# Antibody Fv variants against a Rhizobium cupin domain-containing protein

The target is a cupin domain-containing protein from an unclassified Rhizobium.

Target sequence: MKPTALLIVPSLLAVSVVHAESPSLSTLRSNELERIVKDRRVKSGPDEDRETYLSPDRKFETGVYSSGPIQEVITGPIGYANHELIYLLAGEITMTATDGTRTIVGPGQSVTIPKGWTGTFESGSYVKLYSIYYPDGLQP

Starting Fv, with each chain numbered sequentially: VH: QVQLQESGPGLVKPSETLSLTCTVSGSTERFYDDHWVRQPPGKGLEGLGVINYVGEKAYNSALMSRVTISKDNSKSQVSLKMSSLTAADTAVYYCARKGRGSAFDVWGQGTTVTVSS VL: DIQMTQSPSSLSASLGDRVTISCSASQGIEFALNWYQQKPDGTVKLLIYYKSNLHSGVPSRFSGSGSGTDYTLTISSLQPEDIATYYCQQYGQYPFTFGGGTKLEIK

Computed backbone of the complex, before any changes:
């Protein structure tokens, strides 16, 4: 009775690990943010939307948005179309809910707008970092 | 420049279903609402409904049982269907796209629909 | 649905006149009020949004004001190209609804 060769170990674990490539990280460097904020301070030019990531299922999006002054009405019964986290980099945003509750967001602060929210969104020029969840996916 | 063009039949029979298509060109905006509006001869503008950029809809309550709005982003099209047509549905039909905070507000030139036997 | 009552239904004025058109909503709309111009050929263009904001490319002789339920469009000095029908529209609540229109003619 002899010990058998131990050279072949089933590679089932290796095969399962090798099937998927790791997706790349998406980065937003401080000099890009500084450029976008600086450009908005001159208060000229159109809005800028710099998407940094959209998941393959199109349900999760991140980016930087630079806006001129805006007054936007979000009306029922639909309301806000998605769930959005805003981190404000420059400017000031005032959101007044339909019940009259006012929320003011300044630089270094964040707000999350849930899908279905109704009210007004008012600001001068601003720059935001955003994260959006689309329950049904952003259509192409 | 953003342009909207309505298309569909000019003449439709009573009790049938109207199908109109609005083709949007020159737009790269991602935050918008699309509207259908009609104007009967010699009368004012009447909003029929709206579809937002994620496909959610709201309709004129007087018409909601007969009206359907849909979109096909791959063709840059917004569609209107209206069932159970009568002569009262004779009108010019417009589509319009409204950007975030009214940053833009663009109408098509309109298409005339006549409902007649 | 929110009813929009617009007055007058028609108006005749001379070149250079100040023209005022009124619009009343059946309930408060919190400044969510547009003014549209429809030319005789059927072309529709936005003039004023959010009660008083002048849309891009619109001459400064157009202005809007109001609050709550009562809103006004003003043309400070009537020009020949202002021959049109003017509509208010509320967008404070779906469905968005229009006033009955004001047909403006020049004497």

All structures and binding outcomes here are computed predictions, not measurements.

## Heavy-chain Val54→Ile

Heavy-chain Val54→Ile scores level with the starting design, which remains the reference. In CDR-H2, valine rests against target Ala81 and Tyr134, whereas isoleucine keeps only Ala81. The extra methylene brings no apparent benefit.

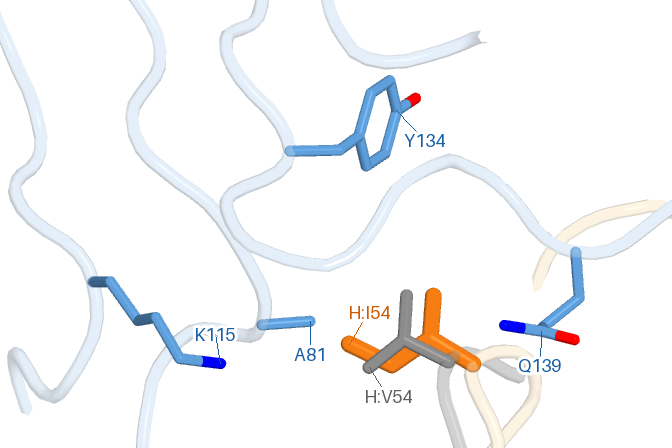
Heavy-chain Val54→Ile near target Ala81 and Tyr134, with the old side chain gray, the new one orange and target residues blue. Each close-up shows one of several predicted models, with close polar atoms joined by dashes; only those that persist from model to model count as bonds in the text.

## Heavy-chain Glu56→Asp

With heavy-chain Glu56→Asp, the Fv is expected to be a stronger binder and becomes the reference. Both acids lie against target Ile78 and form a salt bridge with Lys115. The shorter side chain may hold that pairing with less loss of flexibility, but the contacts themselves do not explain the gain.

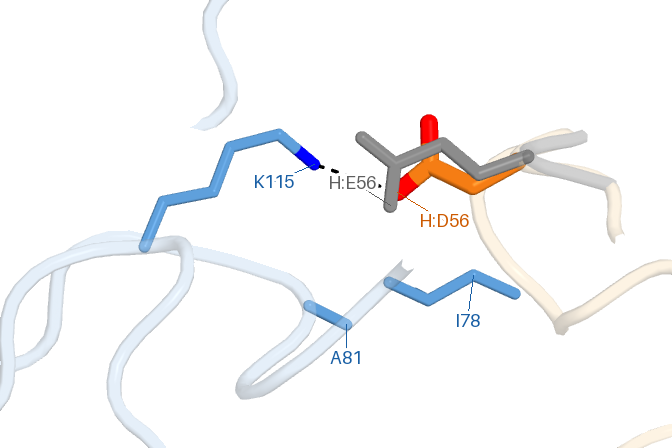
Heavy-chain Glu56→Asp beside target Ile78, Ala81 and Lys115.

## Heavy-chain Arg30→Asn / light-chain Ala32→Trp

The variant with heavy-chain Arg30→Asn / light-chain Ala32→Trp scores below the reference. In CDR-H1, arginine forms salt bridges with target Asp49 and Glu61 and a hydrogen bond to Tyr134; the short, neutral asparagine makes no lasting contact. The CDR-L1 tryptophan extends alanine's contact with target Val73 to Gln71, Glu72 and Thr120. Meanwhile, heavy-chain Arg100 gains contact with target Glu72 but loses Asp47, Tyr65 and Ser67. Lost charge pairing is a plausible cause, although neither replacement is tested alone.

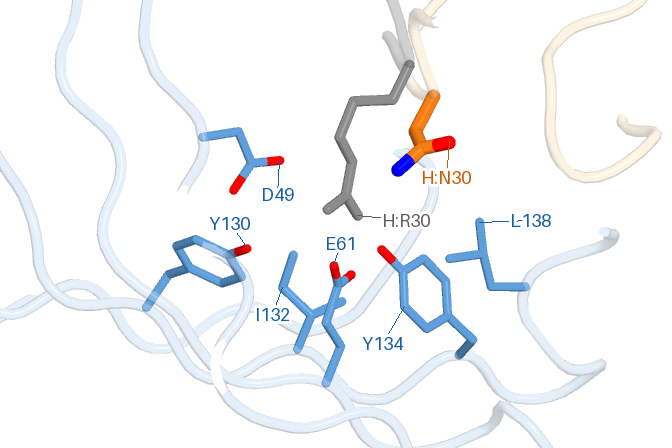
Heavy-chain Arg30→Asn near target Asp49, Glu61 and Tyr134.

## Heavy-chain Asn52→Gly

Heavy-chain Asn52→Gly makes the Fv far less likely to bind, by the model. The CDR-H2 asparagine only grazes target Ile78 and Ala81, and glycine has no persistent contact. Further away, heavy-chain Arg100 gains contact with target Glu72 but loses its hydrogen bond to Ser67, and heavy-chain Ser102 loses its bond to the target Val73 backbone. So large a penalty for so little direct contact suggests that asparagine supports the shape of the binding loops.

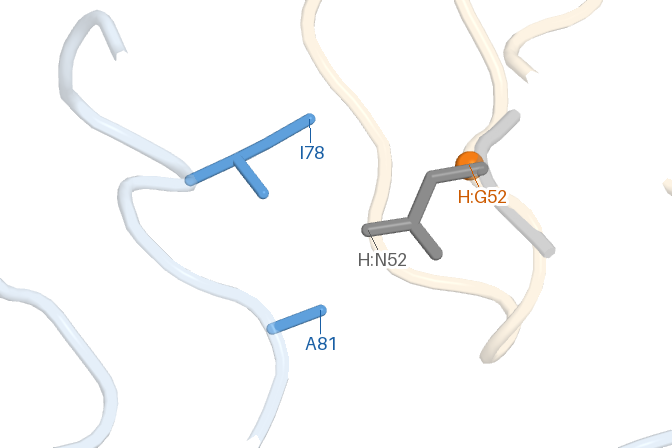
Heavy-chain Asn52→Gly beside target Ile78 and Ala81.

## Heavy-chain Arg30→Lys / Lys57→Thr

Heavy-chain Arg30→Lys / Lys57→Thr scores above the reference and takes its place. Lys30 preserves the salt bridges to target Asp49 and Glu61 without the hydrogen bond to Tyr134, so either basic side chain appears to suit this acidic patch. CDR-H2 position 57 only brushes target Ile78, before and after. The heavy-chain Gly101 backbone gains a hydrogen bond to target Glu72. The improvement cannot be assigned to one replacement.

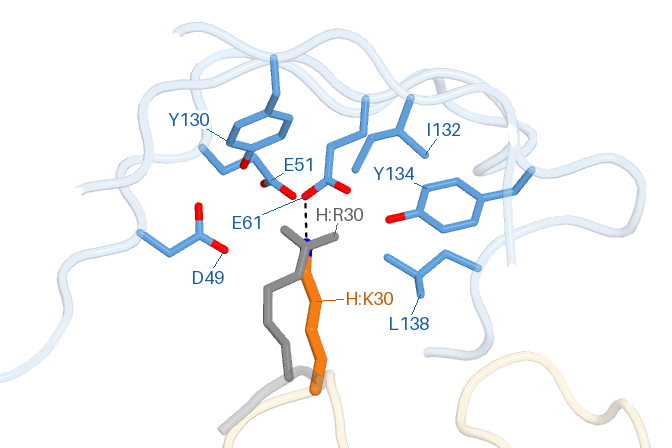
Heavy-chain Arg30→Lys near target Asp49, Glu51, Glu61 and Tyr134.

## Heavy-chain Arg100→Gln / light-chain Tyr94→Arg

Combining heavy-chain Arg100→Gln / light-chain Tyr94→Arg gives what is expected to be a much weaker binder. The model cannot place this variant reliably, so only the original contacts are informative. In CDR-H3, Arg100 pairs with target Asp47, lies along Tyr65 and Ile70, and hydrogen-bonds to Ser67 and Tyr126. In CDR-L3, Tyr94 rests on target Pro77. Removing the charge from one site or substituting a charge for the ring at the other could each be costly.

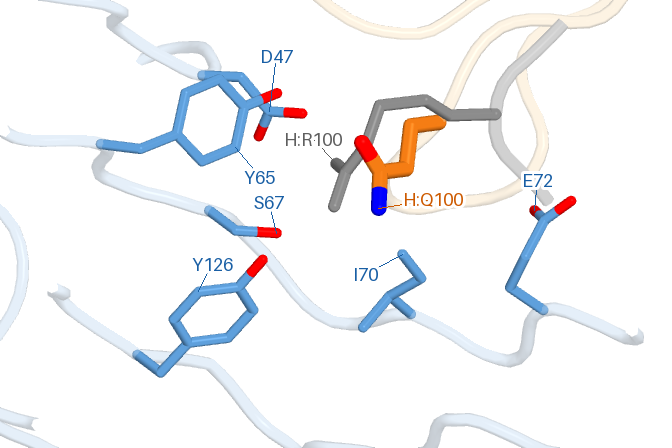
Heavy-chain Arg100→Gln among target Asp47, Tyr65, Ser67, Ile70 and Tyr126.

## Heavy-chain Ser102→Thr

Heavy-chain Ser102→Thr leaves the predicted likelihood of binding about unchanged, and serine is kept. Neither CDR-H3 residue contacts the target consistently in this comparison, which may be why the added methyl group matters little.

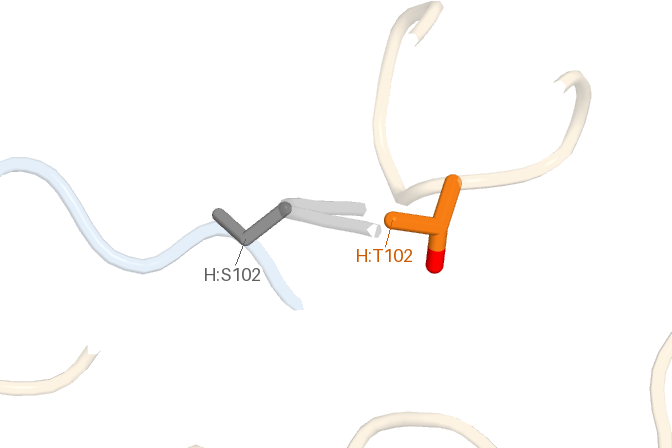
Heavy-chain Ser102→Thr, with the old binder laid onto the new pose and no target residue close enough to be drawn.

## Heavy-chain Asn52→Trp

Heavy-chain Asn52→Trp scores far below the reference. Tryptophan makes fuller contact with target Ile78 than asparagine does, but heavy-chain Val54 loses target Tyr134 and heavy-chain Asp56 loses its salt bridge to Lys115. Heavy-chain Lys30 gains contact with target Leu138, while the hydrogen bond from framework Asn73 moves from the target Pro140 backbone to Gln139. Since both glycine and tryptophan fare poorly, the loop probably depends on a modestly sized side chain here.

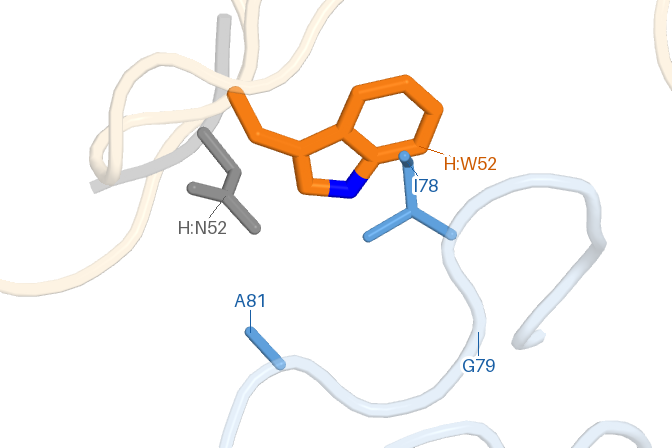
Heavy-chain Asn52→Trp beside target Ile78, Gly79 and Ala81.

## Heavy-chain Lys30→Pro / Asn52→Trp / light-chain Gly92→Phe

By the model, heavy-chain Lys30→Pro / Asn52→Trp / light-chain Gly92→Phe is much less likely to bind than the reference. No dependable placement emerges. Proline cannot form lysine's salt bridges to target Asp49 and Glu61, and Trp52 is already unfavorable alone. The effect of phenylalanine in CDR-L3, where glycine skims target Val73 and Thr75, cannot be separated from these.

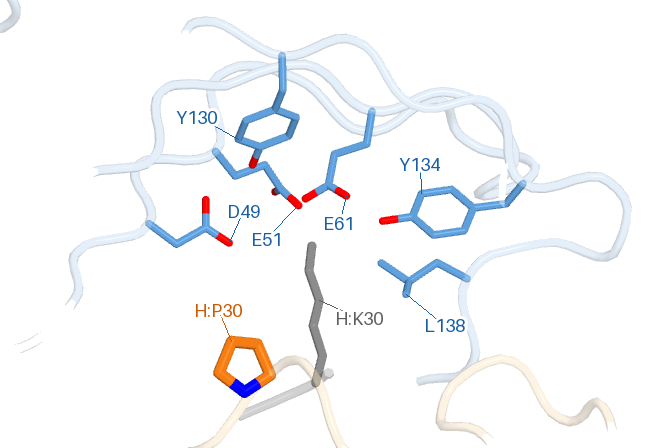
Heavy-chain Lys30→Pro near target Asp49, Glu51 and Glu61.

## Heavy-chain Asp56→Phe

Heavy-chain Asp56→Phe is expected to yield a far weaker binder. The ring lies against target Pro77 and Ile78 and removes a like-charge approach to Asp136, but gives up the Lys115 salt bridge. Heavy-chain Lys30 gains a hydrogen bond to target Tyr130, while heavy-chain Tyr53 loses Ala81 and heavy-chain Arg100 loses Asp47 and Ser67. A small acid seems to serve this site better than added hydrophobic surface.

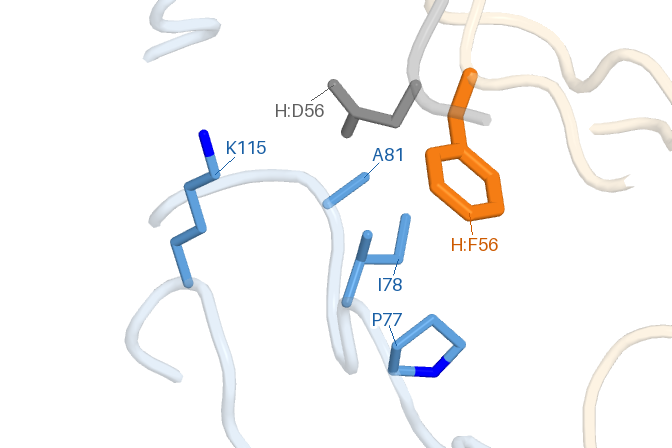
Heavy-chain Asp56→Phe beside target Pro77, Ile78 and Lys115.

## Heavy-chain Asn52→Asp / Arg100→Lys

Heavy-chain Asn52→Asp / Arg100→Lys scores below the reference. Asp52 keeps asparagine's marginal contact with target Ile78 and Ala81. Lys100 retains target Asp47, Ser67 and Ile70 but loses Tyr65 and Tyr126. Arginine's broad, flat guanidinium group may fit this site better, although the new charge at position 52 could also be responsible.

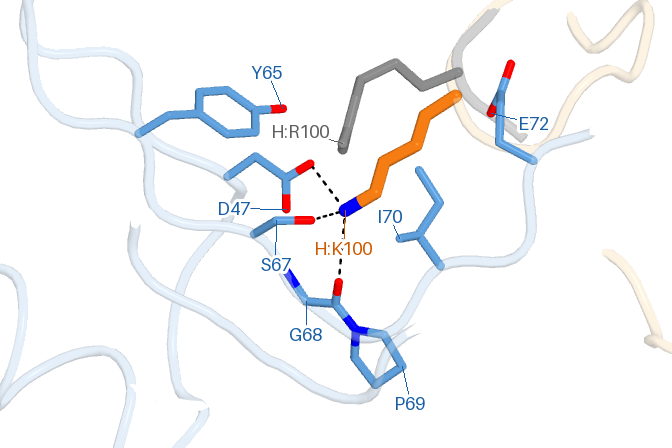
Heavy-chain Arg100→Lys among target Asp47, Tyr65, Ser67 and Ile70.

## Light-chain Gly92→Trp / Phe96→Trp

Light-chain Gly92→Trp / Phe96→Trp scores on a par with the reference and is not carried forward. In CDR-L3, Trp92 settles against target Val73 and Thr120, where glycine offers little contact. Trp96 touches target Thr75 more lightly than phenylalanine does, and the heavy-chain Gly101 backbone loses its bond to target Glu72. These gains and losses may cancel.

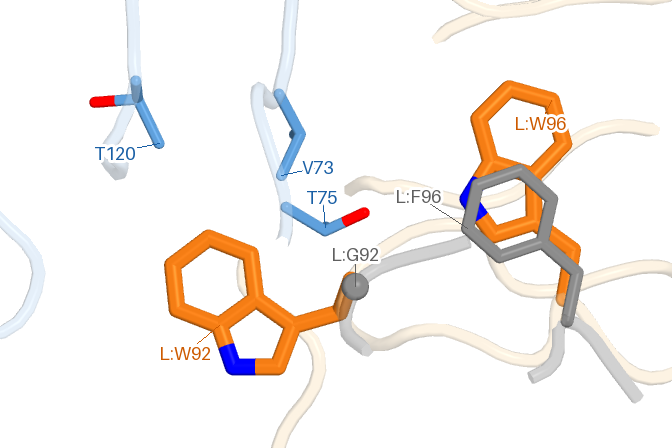
Light-chain Gly92→Trp / Phe96→Trp near target Val73, Thr75 and Thr120.

## Heavy-chain Phe31→Trp / Gly55→Ser / light-chain Tyr94→Phe

The variant with heavy-chain Phe31→Trp / Gly55→Ser / light-chain Tyr94→Phe is more likely to bind, by the model, and becomes the reference. In CDR-H1, Trp31 keeps phenylalanine's contact with target Tyr65, reaches Tyr130 and Ile132, and hydrogen-bonds to Tyr134. In CDR-H2, Ser55 adds a glancing contact with target Gln139. Light-chain Phe94 still rests on target Pro77, so that contact needs no hydroxyl.

Heavy-chain Lys30 also gains a salt bridge to target Glu51, heavy-chain Tyr53 reaches Tyr134, and the heavy-chain Asn73 hydrogen bond shifts from the Pro140 backbone to Gln139. The larger indole ring and its hydrogen-bond donor offer a plausible explanation for the gain, but no variant isolates this replacement.

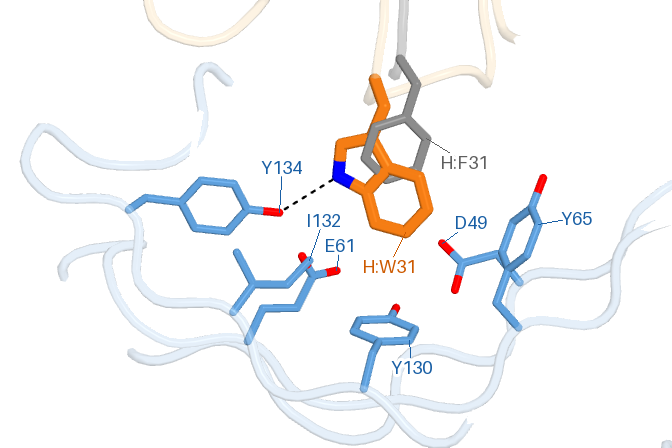
Heavy-chain Phe31→Trp among target Tyr65, Tyr130, Ile132 and Tyr134.

## Heavy-chain Arg100→Tyr / light-chain Tyr50→Arg

With heavy-chain Arg100→Tyr / light-chain Tyr50→Arg, a weaker binder is expected. Tyr100 still meets target Tyr65, Ile70 and Tyr126, but lacks the Asp47 salt bridge and the hydrogen bonds to Tyr65 and Ser67. In CDR-L2, Arg50 stays against target Gln71 and hydrogen-bonds to it instead of Glu122, while light-chain Asn53 loses its own bond to Gln71. Heavy-chain Tyr53 also loses target Tyr134. New contacts from heavy-chain Ser102 to target Glu72, and from light-chain Phe31 to Gln71 and Val73, apparently do not compensate.

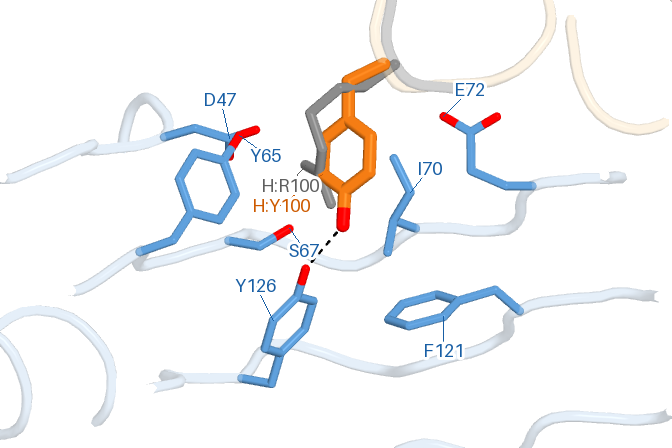
Heavy-chain Arg100→Tyr among target Asp47, Tyr65, Ser67, Ile70 and Tyr126.

## Heavy-chain Asn52→Trp / Asp56→Leu / light-chain Ala32→Ile

Heavy-chain Asn52→Trp / Asp56→Leu / light-chain Ala32→Ile scores far below the reference. Trp52 lies against target Pro77 and Ile78, Leu56 against Ile78 and Asp136, and light-chain Ile32 meets Val73 more fully than alanine. However, the salt bridge to target Lys115 disappears and heavy-chain Ala58 loses Ile78, despite a new bridge from heavy-chain Lys98 to target Glu72. The result is consistent with the earlier penalties for bulk at position 52 and loss of the acid at position 56.

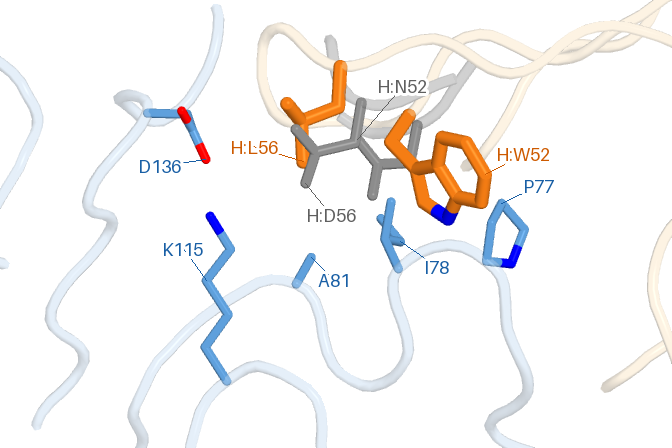
Heavy-chain Asp56→Leu / Asn52→Trp near target Pro77, Ile78, Lys115 and Asp136.

## Final design and target preferences

The best design carries heavy-chain Arg30→Lys / Phe31→Trp / Gly55→Ser / Glu56→Asp / Lys57→Thr and light-chain Tyr94→Phe. It scores far above the starting Fv, and its interface is modelled with confidence.

Final sequence: VH: QVQLQESGPGLVKPSETLSLTCTVSGSTEKWYDDHWVRQPPGKGLEGLGVINYVSDTAYNSALMSRVTISKDNSKSQVSLKMSSLTAADTAVYYCARKGRGSAFDVWGQGTTVTVSS VL: DIQMTQSPSSLSASLGDRVTISCSASQGIEFALNWYQQKPDGTVKLLIYYKSNLHSGVPSRFSGSGSGTDYTLTISSLQPEDIATYYCQQYGQFPFTFGGGTKLEIK

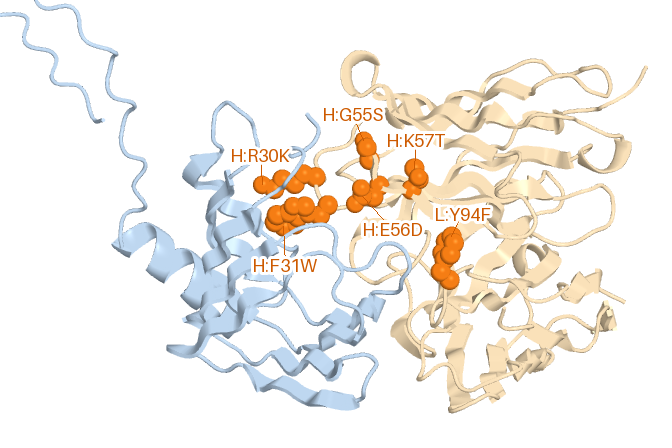
The whole final complex, with the target pale blue, the binder pale orange and side chains that differ from the start as orange spheres.

The predictions favor complementary charges on the heavy chain: a basic residue at position 30 facing target Asp49, Glu51 and Glu61, aspartate at 56 facing Lys115, and arginine at 100 linking Asp47, Tyr65, Ser67 and Tyr126. Every variant lacking that arginine scores lower, though each includes another replacement. The favored heavy chain also has tryptophan at 31 against target Tyr65, Tyr130, Ile132 and Tyr134, with Tyr53 and Val54 covering Ala81 and Tyr134.

The light chain contributes aromatic side chains, with Tyr50 at target Gln71 and Glu122, Tyr91 at Val73 and Phe94 at Pro77. Enlarging light-chain positions 92 and 96 together brings no predicted gain.

The predictions favor keeping heavy-chain Asn52 despite its slight direct contact, and avoiding glycine or tryptophan there. They also weigh against neutral residues at heavy-chain position 30 and hydrophobic ones at 56, where added surface near target Ile78 does not appear to make up for the lost salt bridge.